Substitutions in a minibinder against a PucR family regulator

Target, from a PucR family transcriptional regulator of Paeniclostridium sordellii: SKSKFTSCINFKNGLLILITYNDINRSKVNKTIEFYIDLLKDNVTDYIIGVSDNYIPMTSCKNAINQALLSCKSYSLNNNSIIHYSSLGIYSLMINFKDFDEFRELYSSIIDPIKKYDSENNSDLLQTLISFVNNDGDFKKVSKELFQHENTVRYRILKIRALLNLEKSHIEFFEKISIGIKLHKIYNN

Starting minibinder, 67 residues: MDDKFQKLLYVPPEGEGEGEEDFEDDIDYDNFTDEEWLELFRRNQPPNPEAAAALILRRYEALRRRR

Backbone model:
Amino acid sequence: SKSKFTSCINFKNGLLILITYNDINRSKVNKTIEFYIDLLKDNVTDYIIGVSDNYIPMTSCKNAINQALLSCKSYSLNNNSIIHYSSLGIYSLMINFKDFDEFRELYSSIIDPIKKYDSENNSDLLQTLISFVNNDGDFKKVSKELFQHENTVRYRILKIRALLNLEKSHIEFFEKISIGIKLHKIYNN
Amino acid sequence: MDDKFQKLLYVPPEGEGEGEEDFEDDIDYDNFTDEEWLELFRRNQPPNPEAAAALILRRYEALRRRR
């Protein structure tokens, strides 16, 4: 009996590729995915591939389709042509609910004070914050990327902490700037 | 018992257009049940990996030409 098989259909002007396998062939599934990824890399240009998590068949097909679609929607966030749903973390939640007023309000509460300050003072706090989050809070990397002295970067980050009323909380600060920049990328891709 | 697992790949077209459908059947996929999805996939299952690769490339190229 067949232990795995592949199907391909048209969907939303793209392709859905279904790979079915049994538990015995679980270790081979990644090789099968790599085969089809390499096929697309070798024969087409400007591809994006969204990959669902694993699921038990019959009751989860629609969920797997949504996962694959959502992974594709995250392309602008990480510049990866191949995006696994399992790698999205909190982005999967944020993308799903991006149009809810509560997420727009959260984004505005974090980013708008910074934009207003930059506009009023002709400054680059938002650019600095984006670099800071992208570089995992590493002041030296931000300094190098922005061609600014490290002390200038530190001062800008302290200013942002003050604008958000988070001068005394390290965990809340990192939580909010991470959320804010992720939402910024989703809303301004 | 045949314990099967599934994984889906979605490959959007270049310059994906919202609201334009290229399916002759005009099927409302949003209301498909899991059973209807599985039947559709079964109908489009090539006999071997080489045939699957050929089908994927042929369908992808057809989608690109449509734009």
């Amino acid at each position: 009996s067949k232990s795995k098989f592949t199907s391909c259909i048209n969907f939303k002007n793209g392709l859905l590729i279904l790979i079915t396998y049994n538990d015995i062939n679980r270790s081979k599934v990644n090789k099968t995915i790599e085969f089809y990824i390499d096929l697309l890399k070798d024969n087409v240009t400007d591809y994006i591939i969204g990959v669902s998590d694993n699921y038990i068949p019959m009751t989860s097909c629609k969920n797997a389709i949504n996962q694959a679609l959502l992974s594709c929607k995250s392309y602008s966030l990480n510049n990866n042509s191949i995006i696994h749903y399992s790698s999205l973390g909190i982005y999967s939640l944020m993308i799903n609910f991006k149009d809810f007023d509560e997420f727009r309000e959260l984004y505005s509460s974090i980013i708008d004070p910074i934009k207003k300050y930059d506009s009023e003072n002709n400054s680059d706090l938002l650019q600095t914050l984006i670099s800071f989050v992208n570089n995992d809070g590493d002041f030296k990397k931000v300094s190098k990327e922005l061609f600014q002295h490290e002390n200038t970067v530190r001062y800008r980050i302290l200013k942002i902490r003050a604008l958000l009323n988070l001068e005394k909380s390290h965990i809340e600060f990192f939580e909010k700037i991470s959320i804010g920049i992720k939402l910024h990328k989703i809303y301004n891709n | 018992m045949d314990d099967k697992f599934q994984k889906l790949l979605y490959v959007p077209p270049e310059g994906e257009g919202e609201g334009e459908e290229d399916f002759e059947d005009d099927i409302d996929y949003d209301n498909f049940t899991d059973e209807e999805w599985l039947e559709l996939f079964r109908r489009n299952q090539p006999p071997n990996p080489e045939a699957a690769a050929a089908l994927i490339l042929r369908r992808y190229e057809a989608l690109r030409r449509r734009r």

The site spans the target's sheet and flanking helices. Binder residues 4 to 13 form a strand that hydrogen-bonds to the backbone of target residues 15 to 21 on one side and 50 to 55 on the other. The binder's first helix rests W37 and F41 on target I9, L16 and C61, and its second lies along target C8, L15 and L39.

All structures and binding effects here are computational predictions and have not been measured. Each mutant is made from, and compared with, the parent sequence, meaning the best design up to that point.

(1) Where F5Y, L8A and R59L are made, predicted affinity is preserved, and the parent sequence stays. Binder A8 keeps its backbone hydrogen bonds to target S52 but no longer reaches target L16, L18 or I65. Binder L59 trades a hydrogen bond to the backbone of target C8 for packing on target C8, I9 and L15, while binder Y5 adds contact with target Y55. These gains may offset the smaller side chain.

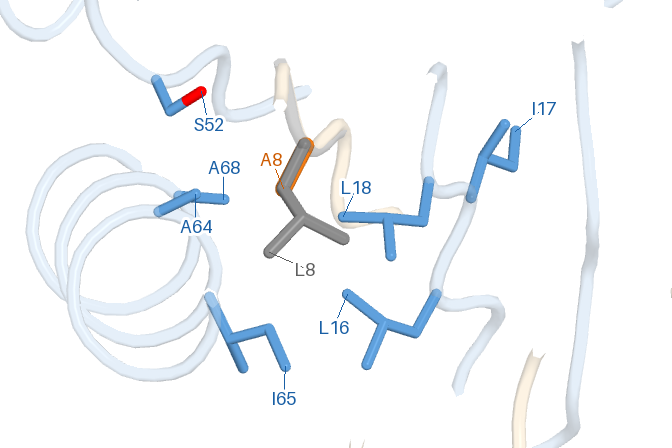
Binder L8A near target L16, L18, S52, A64 and I65, with the old side chain gray, the new one orange and target residues blue. Dashes in these pictures mark polar contacts in a single prediction; the text counts only contacts that most of the models share.

(2) The V11F and E14K substitutions seem to do nothing to predicted binding and are not kept. Binder F11 extends beyond target L40 to V44, Y47 and I49, so there appears to be room for a ring. Binder residue 14 only grazes target D46 with either charge.

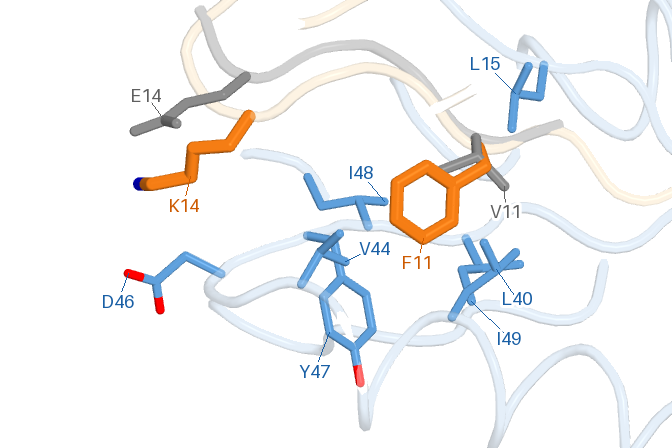
Binder V11F and E14K with target L40, V44, D46, Y47 and I49.

(3) With L9Y, L63K and R66K, the binder is predicted to rank alongside the parent sequence, which is retained. Binder Y9 keeps target I49 and V51 and adds I19 and I33, consistent with a roomy hydrophobic patch. Binder K63 gives up leucine's packing on target N13, G14 and L15, and binder residue 66 makes no lasting contact in either form.

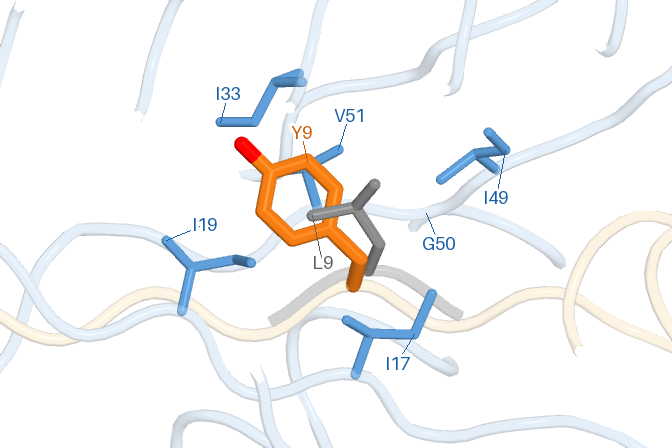
Binder L9Y among target I19, I33, I49 and V51.

(4) The binder bearing F5K, L8F and D34T is expected to engage the target about as tightly as the parent sequence, and is set aside. Binder F8 adds target C61 to leucine's contacts, while binder K5 loses target I56. Binder T34 forfeits aspartate's hydrogen bonds to the backbone of target C61 and K62 at the start of a helix, where a negative charge is usually welcome. The contacts do not establish why these losses cost so little.

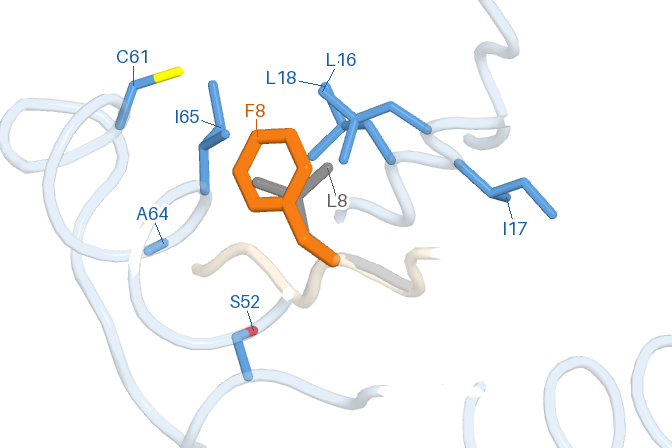
Binder L8F among target L16, L18, C61, A64 and I65.

(5) All told, the L8N and V11I mutant binds no differently in the prediction, so the parent sequence stands. Binder N8 loses target I65 but keeps its backbone bonds to target S52, and binder I11 adds packing on target L15 and I49. Tolerance of a polar residue in such hydrophobic surroundings suggests that position 8 contributes mainly through its backbone.

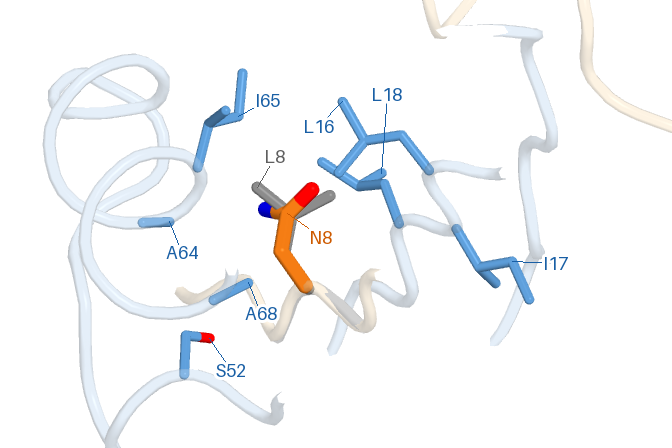
Binder L8N near target L16, L18, S52, A64 and I65.

(6) For Q6R, F41Y and R42M, predicted binding goes down sharply, and the mutant is discarded. It cannot be placed reliably on the target, so its contacts are unknown. In the parent sequence, binder Q6 and F41 both lie against target L18, whereas binder R42 is peripheral. A charge or hydroxyl may fit poorly near that leucine, but no single substitution can be blamed.

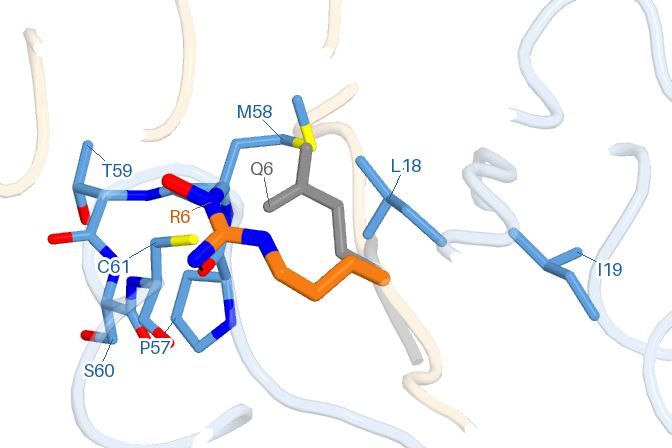
Binder Q6R with target L18, P57, M58 and C61.

(7) Where L8F and L9T are made, modelled affinity slips, and neither is kept. Binder F8 packs as in mutant 4. Binder T9 still pairs with the backbone of target I17 but loses target I49 and V51. Since F8 was tolerated earlier, the short, polar threonine is the likelier cause, though it is not tested alone.

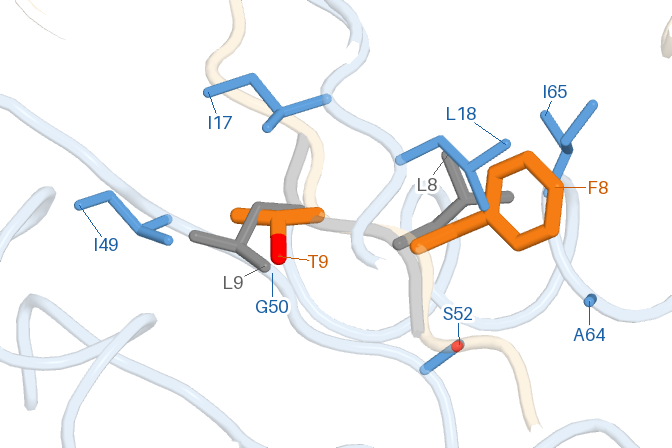
Binder L8F and L9T with target I17, L18, I49, A64 and I65.

(8) The E21D, D34E and L57F substitutions appear to leave predicted binding unchanged, and the parent sequence remains. Binder E34 preserves the hydrogen bonds to the backbone of target C61 and K62 despite its extra length. Binder F57 loses leucine's packing on target L39 and N43, and binder D21 drops a marginal contact, suggesting that neither position carries much of the interface.

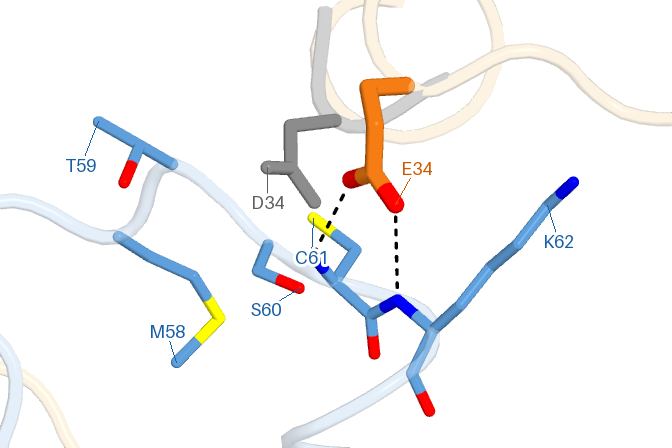
Binder D34E beside target S60, C61 and K62.

(9) With L8F and I56Y, predicted binding is level with the parent sequence, and the pair is not adopted. Binder F8 again reaches target C61. Binder Y56 leaves target C8, I17, Y36 and L39 for G14, L15 and L40, apparently exchanging one largely nonpolar surface for another.

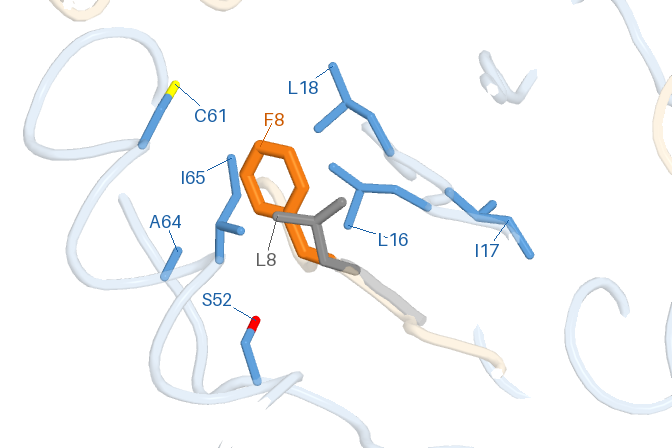
Binder L8F with target L16, L18, C61, A64 and I65.

(10) The binder bearing P46K, A53L and I56R is predicted to hold the target about as tightly as the parent sequence, which stays. Binder L53 takes over the patch of target C8, I17, Y36 and L39 that binder I56 had covered, which may compensate for removing the isoleucine. Binder R56 hydrogen-bonds to target N10 and the backbone of target C8, while binder K46 has no stable partner.

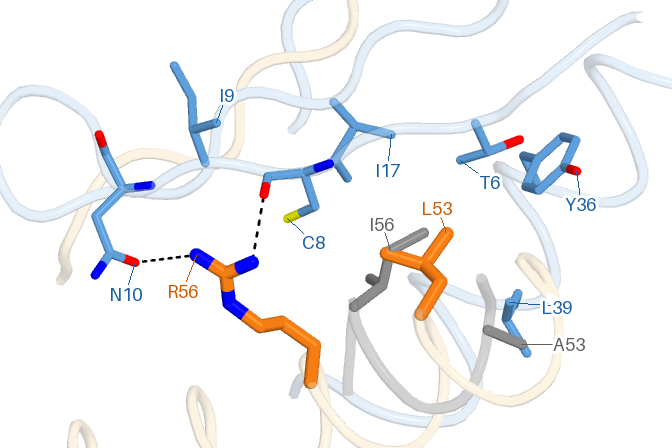
Binder I56R and A53L with target C8, N10, I17, Y36 and L39.

(11) All told, the Q6L and Y10W mutant is predicted to bind more strongly, and it becomes the parent sequence. Binder L6 gives up a hydrogen bond to target T20, packs on target L18, I56, M58 and C61, and shifts its backbone pairing from target Y55 to I56. A nonpolar side chain plausibly suits these neighbors better. Binder W10 occupies the same pocket as tyrosine, lined by target F11, L16, A68, L69 and C72, without the hydrogen bonds to the backbone of target F11 and K12. The credit cannot be divided between the substitutions.

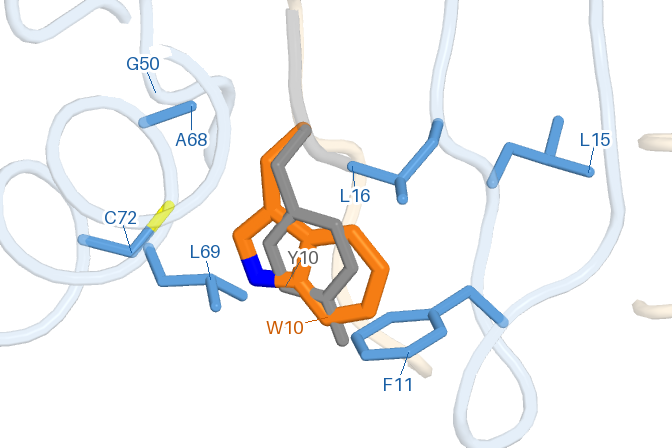
Binder Y10W among target F11, L16, A68, L69 and C72.

(12) For K7E and L57I, computed binding goes down, and both are dropped. Binder E7 gains a salt bridge with target R26 but loses the hydrogen bond to target N54 and packing on target I33. Binder I57 withdraws from target L39. Similar losses at position 57 were tolerated in mutant 8, so the charge reversal is the more probable cause.

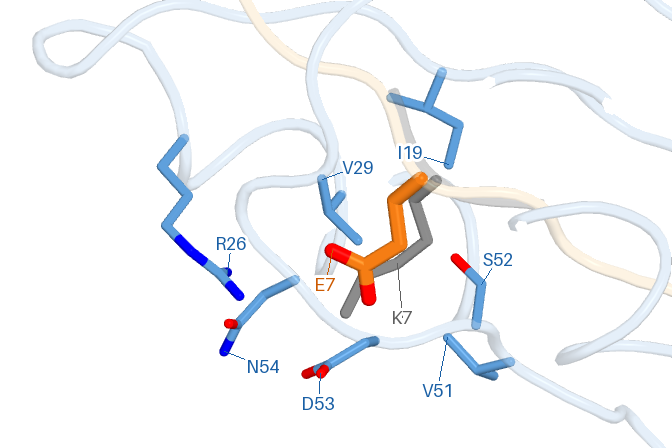
Binder K7E near target R26, V29, V51 and N54.

(13) Where K7R, W10F and P12I are made, predicted affinity climbs, and all are carried into a new parent sequence. Binder R7 keeps the hydrogen bond to target N54 and adds others to target N30 and the backbone of target S52 and D53, as suits arginine's broad donor group. Binder I12 has the backbone NH that proline lacks and pairs with target I48, while binder E14 now pairs with the backbone of target D46. Binder F10 retains tryptophan's contacts. The added hydrogen bonding may explain the gain, although no substitution is isolated.

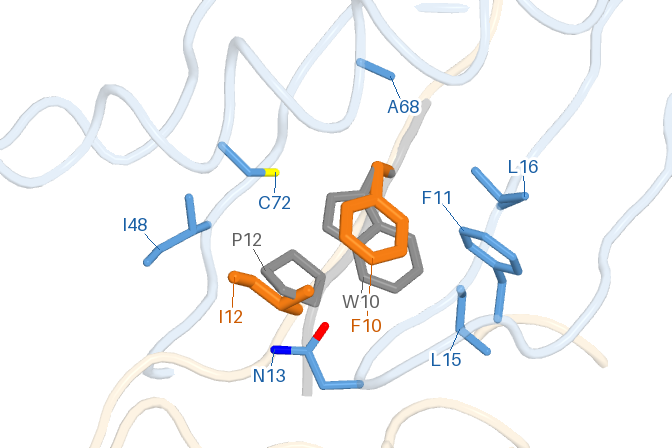
Binder W10F and P12I with target F11, N13, L16, I48, A68 and C72.

(14) The F5Y, Y29L and F32S substitutions seem to make no difference to modelled binding and are not retained. Binder Y5 adds a hydrogen bond to target D23, and binder L29 moves from target F11 to K62 and I65. Binder S32 still bonds to target K62 through its backbone, which needs no particular side chain.

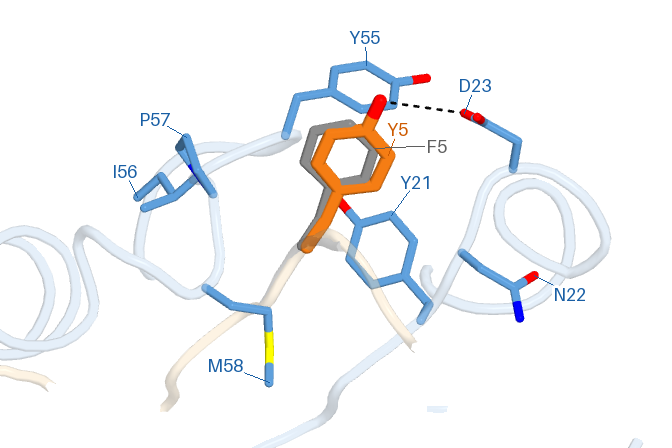
Binder F5Y beside target Y21, N22, D23, Y55 and I56.

(15) With N44F and L63K, the binder is predicted to rank far below the parent sequence and is rejected. Binder F44 still touches target I9 but loses the backbone hydrogen bond to target S7. Binder K63 leaves target G14 and L15, and binder A53 loses target F35 and L39. L63K was tolerated in mutant 3, on an earlier parent sequence, so suspicion falls on the bulky ring at 44. The contacts only partly account for so large a drop.

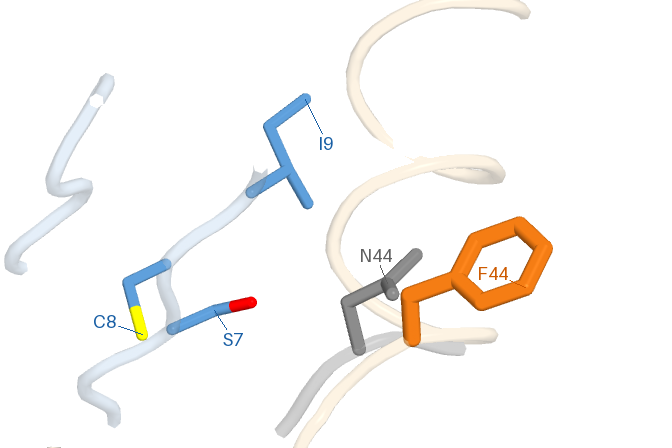
Binder N44F beside target S7, C8 and I9.

(16) The binder bearing F5Y and E61R is expected to engage the target as tightly as the parent sequence, which is kept. Binder Y5 again bonds to target D23, and binder R61 reaches the backbone of target N43, where glutamate had no partner. Such bonds at the rim may do little more than replace bonds to water.

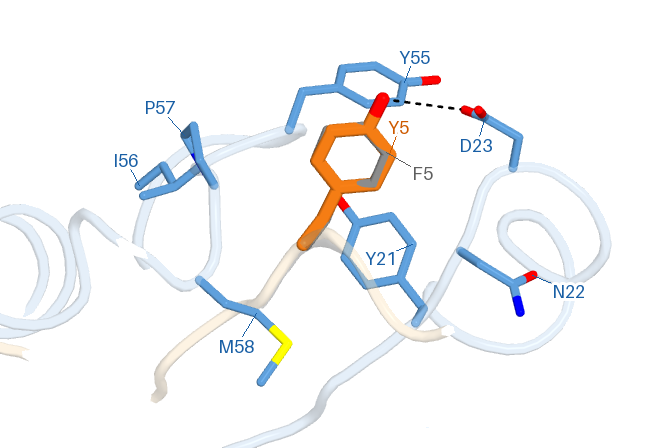
Binder F5Y with target Y21, D23, Y55 and I56.

(17) All told, the R7E, N44L and I56S mutant binds more weakly in the prediction and is not kept. Binder E7 loses arginine's hydrogen bonds to target N30, S52, D53 and N54; a carboxylate cannot donate to backbone carbonyls. Binder S56 scarcely reaches target C8, I17 and Y36, whereas binder L44 keeps asparagine's contacts. The result echoes mutant 12, though the lost packing at 56 may also contribute.

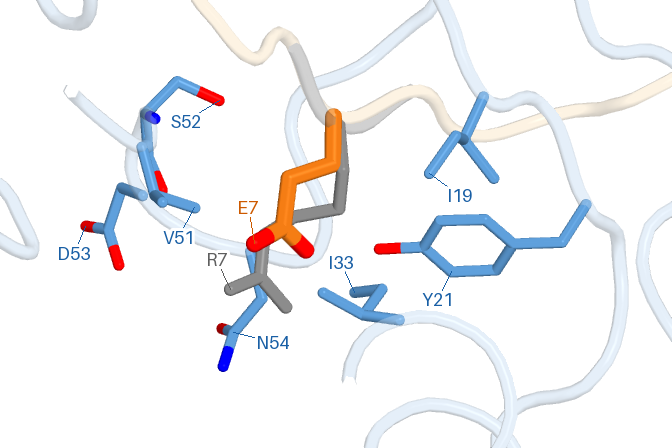
Binder R7E near target I33, V51, S52, D53 and N54.

The best design overall is mutant 13, which differs from the start by Q6L, K7R, Y10F and P12I. It has a confidently modelled interface and is predicted to bind far better than the starting design.

Final sequence: MDDKFLRLLFVIPEGEGEGEEDFEDDIDYDNFTDEEWLELFRRNQPPNPEAAAALILRRYEALRRRR

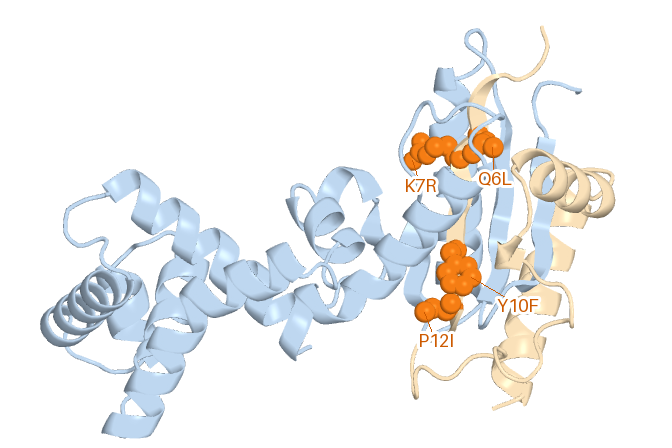
The whole final complex, with the target pale blue, the binder pale orange and side chains that differ from the start as orange spheres.

The predictions favor a binder whose strand pairs with the target backbone on both sides, with a non-proline residue at 12 to continue the pairing to target I48. Along that strand, they favor leucine at 6 against target L18, M58 and C61, and arginine at 7 donating hydrogen bonds around target N30 and S52 to N54. Position 9 suits a sizeable hydrophobic side chain over target I49, and position 10 an aromatic ring between target F11, L16 and C72. Binder positions 5, 8 and 11 accept more variety.

Off the strand, the favored designs keep binder W37 and F41 on target I9, L16 and C61, asparagine at 44, and a large side chain at 53 or 56 against the target's sheet and helix near L39. The predictions argue against glutamate at 7, threonine at 9, phenylalanine at 44, and the combination of Q6R, F41Y and R42M. Because every mutant carries several substitutions, these preferences for individual positions remain inferences.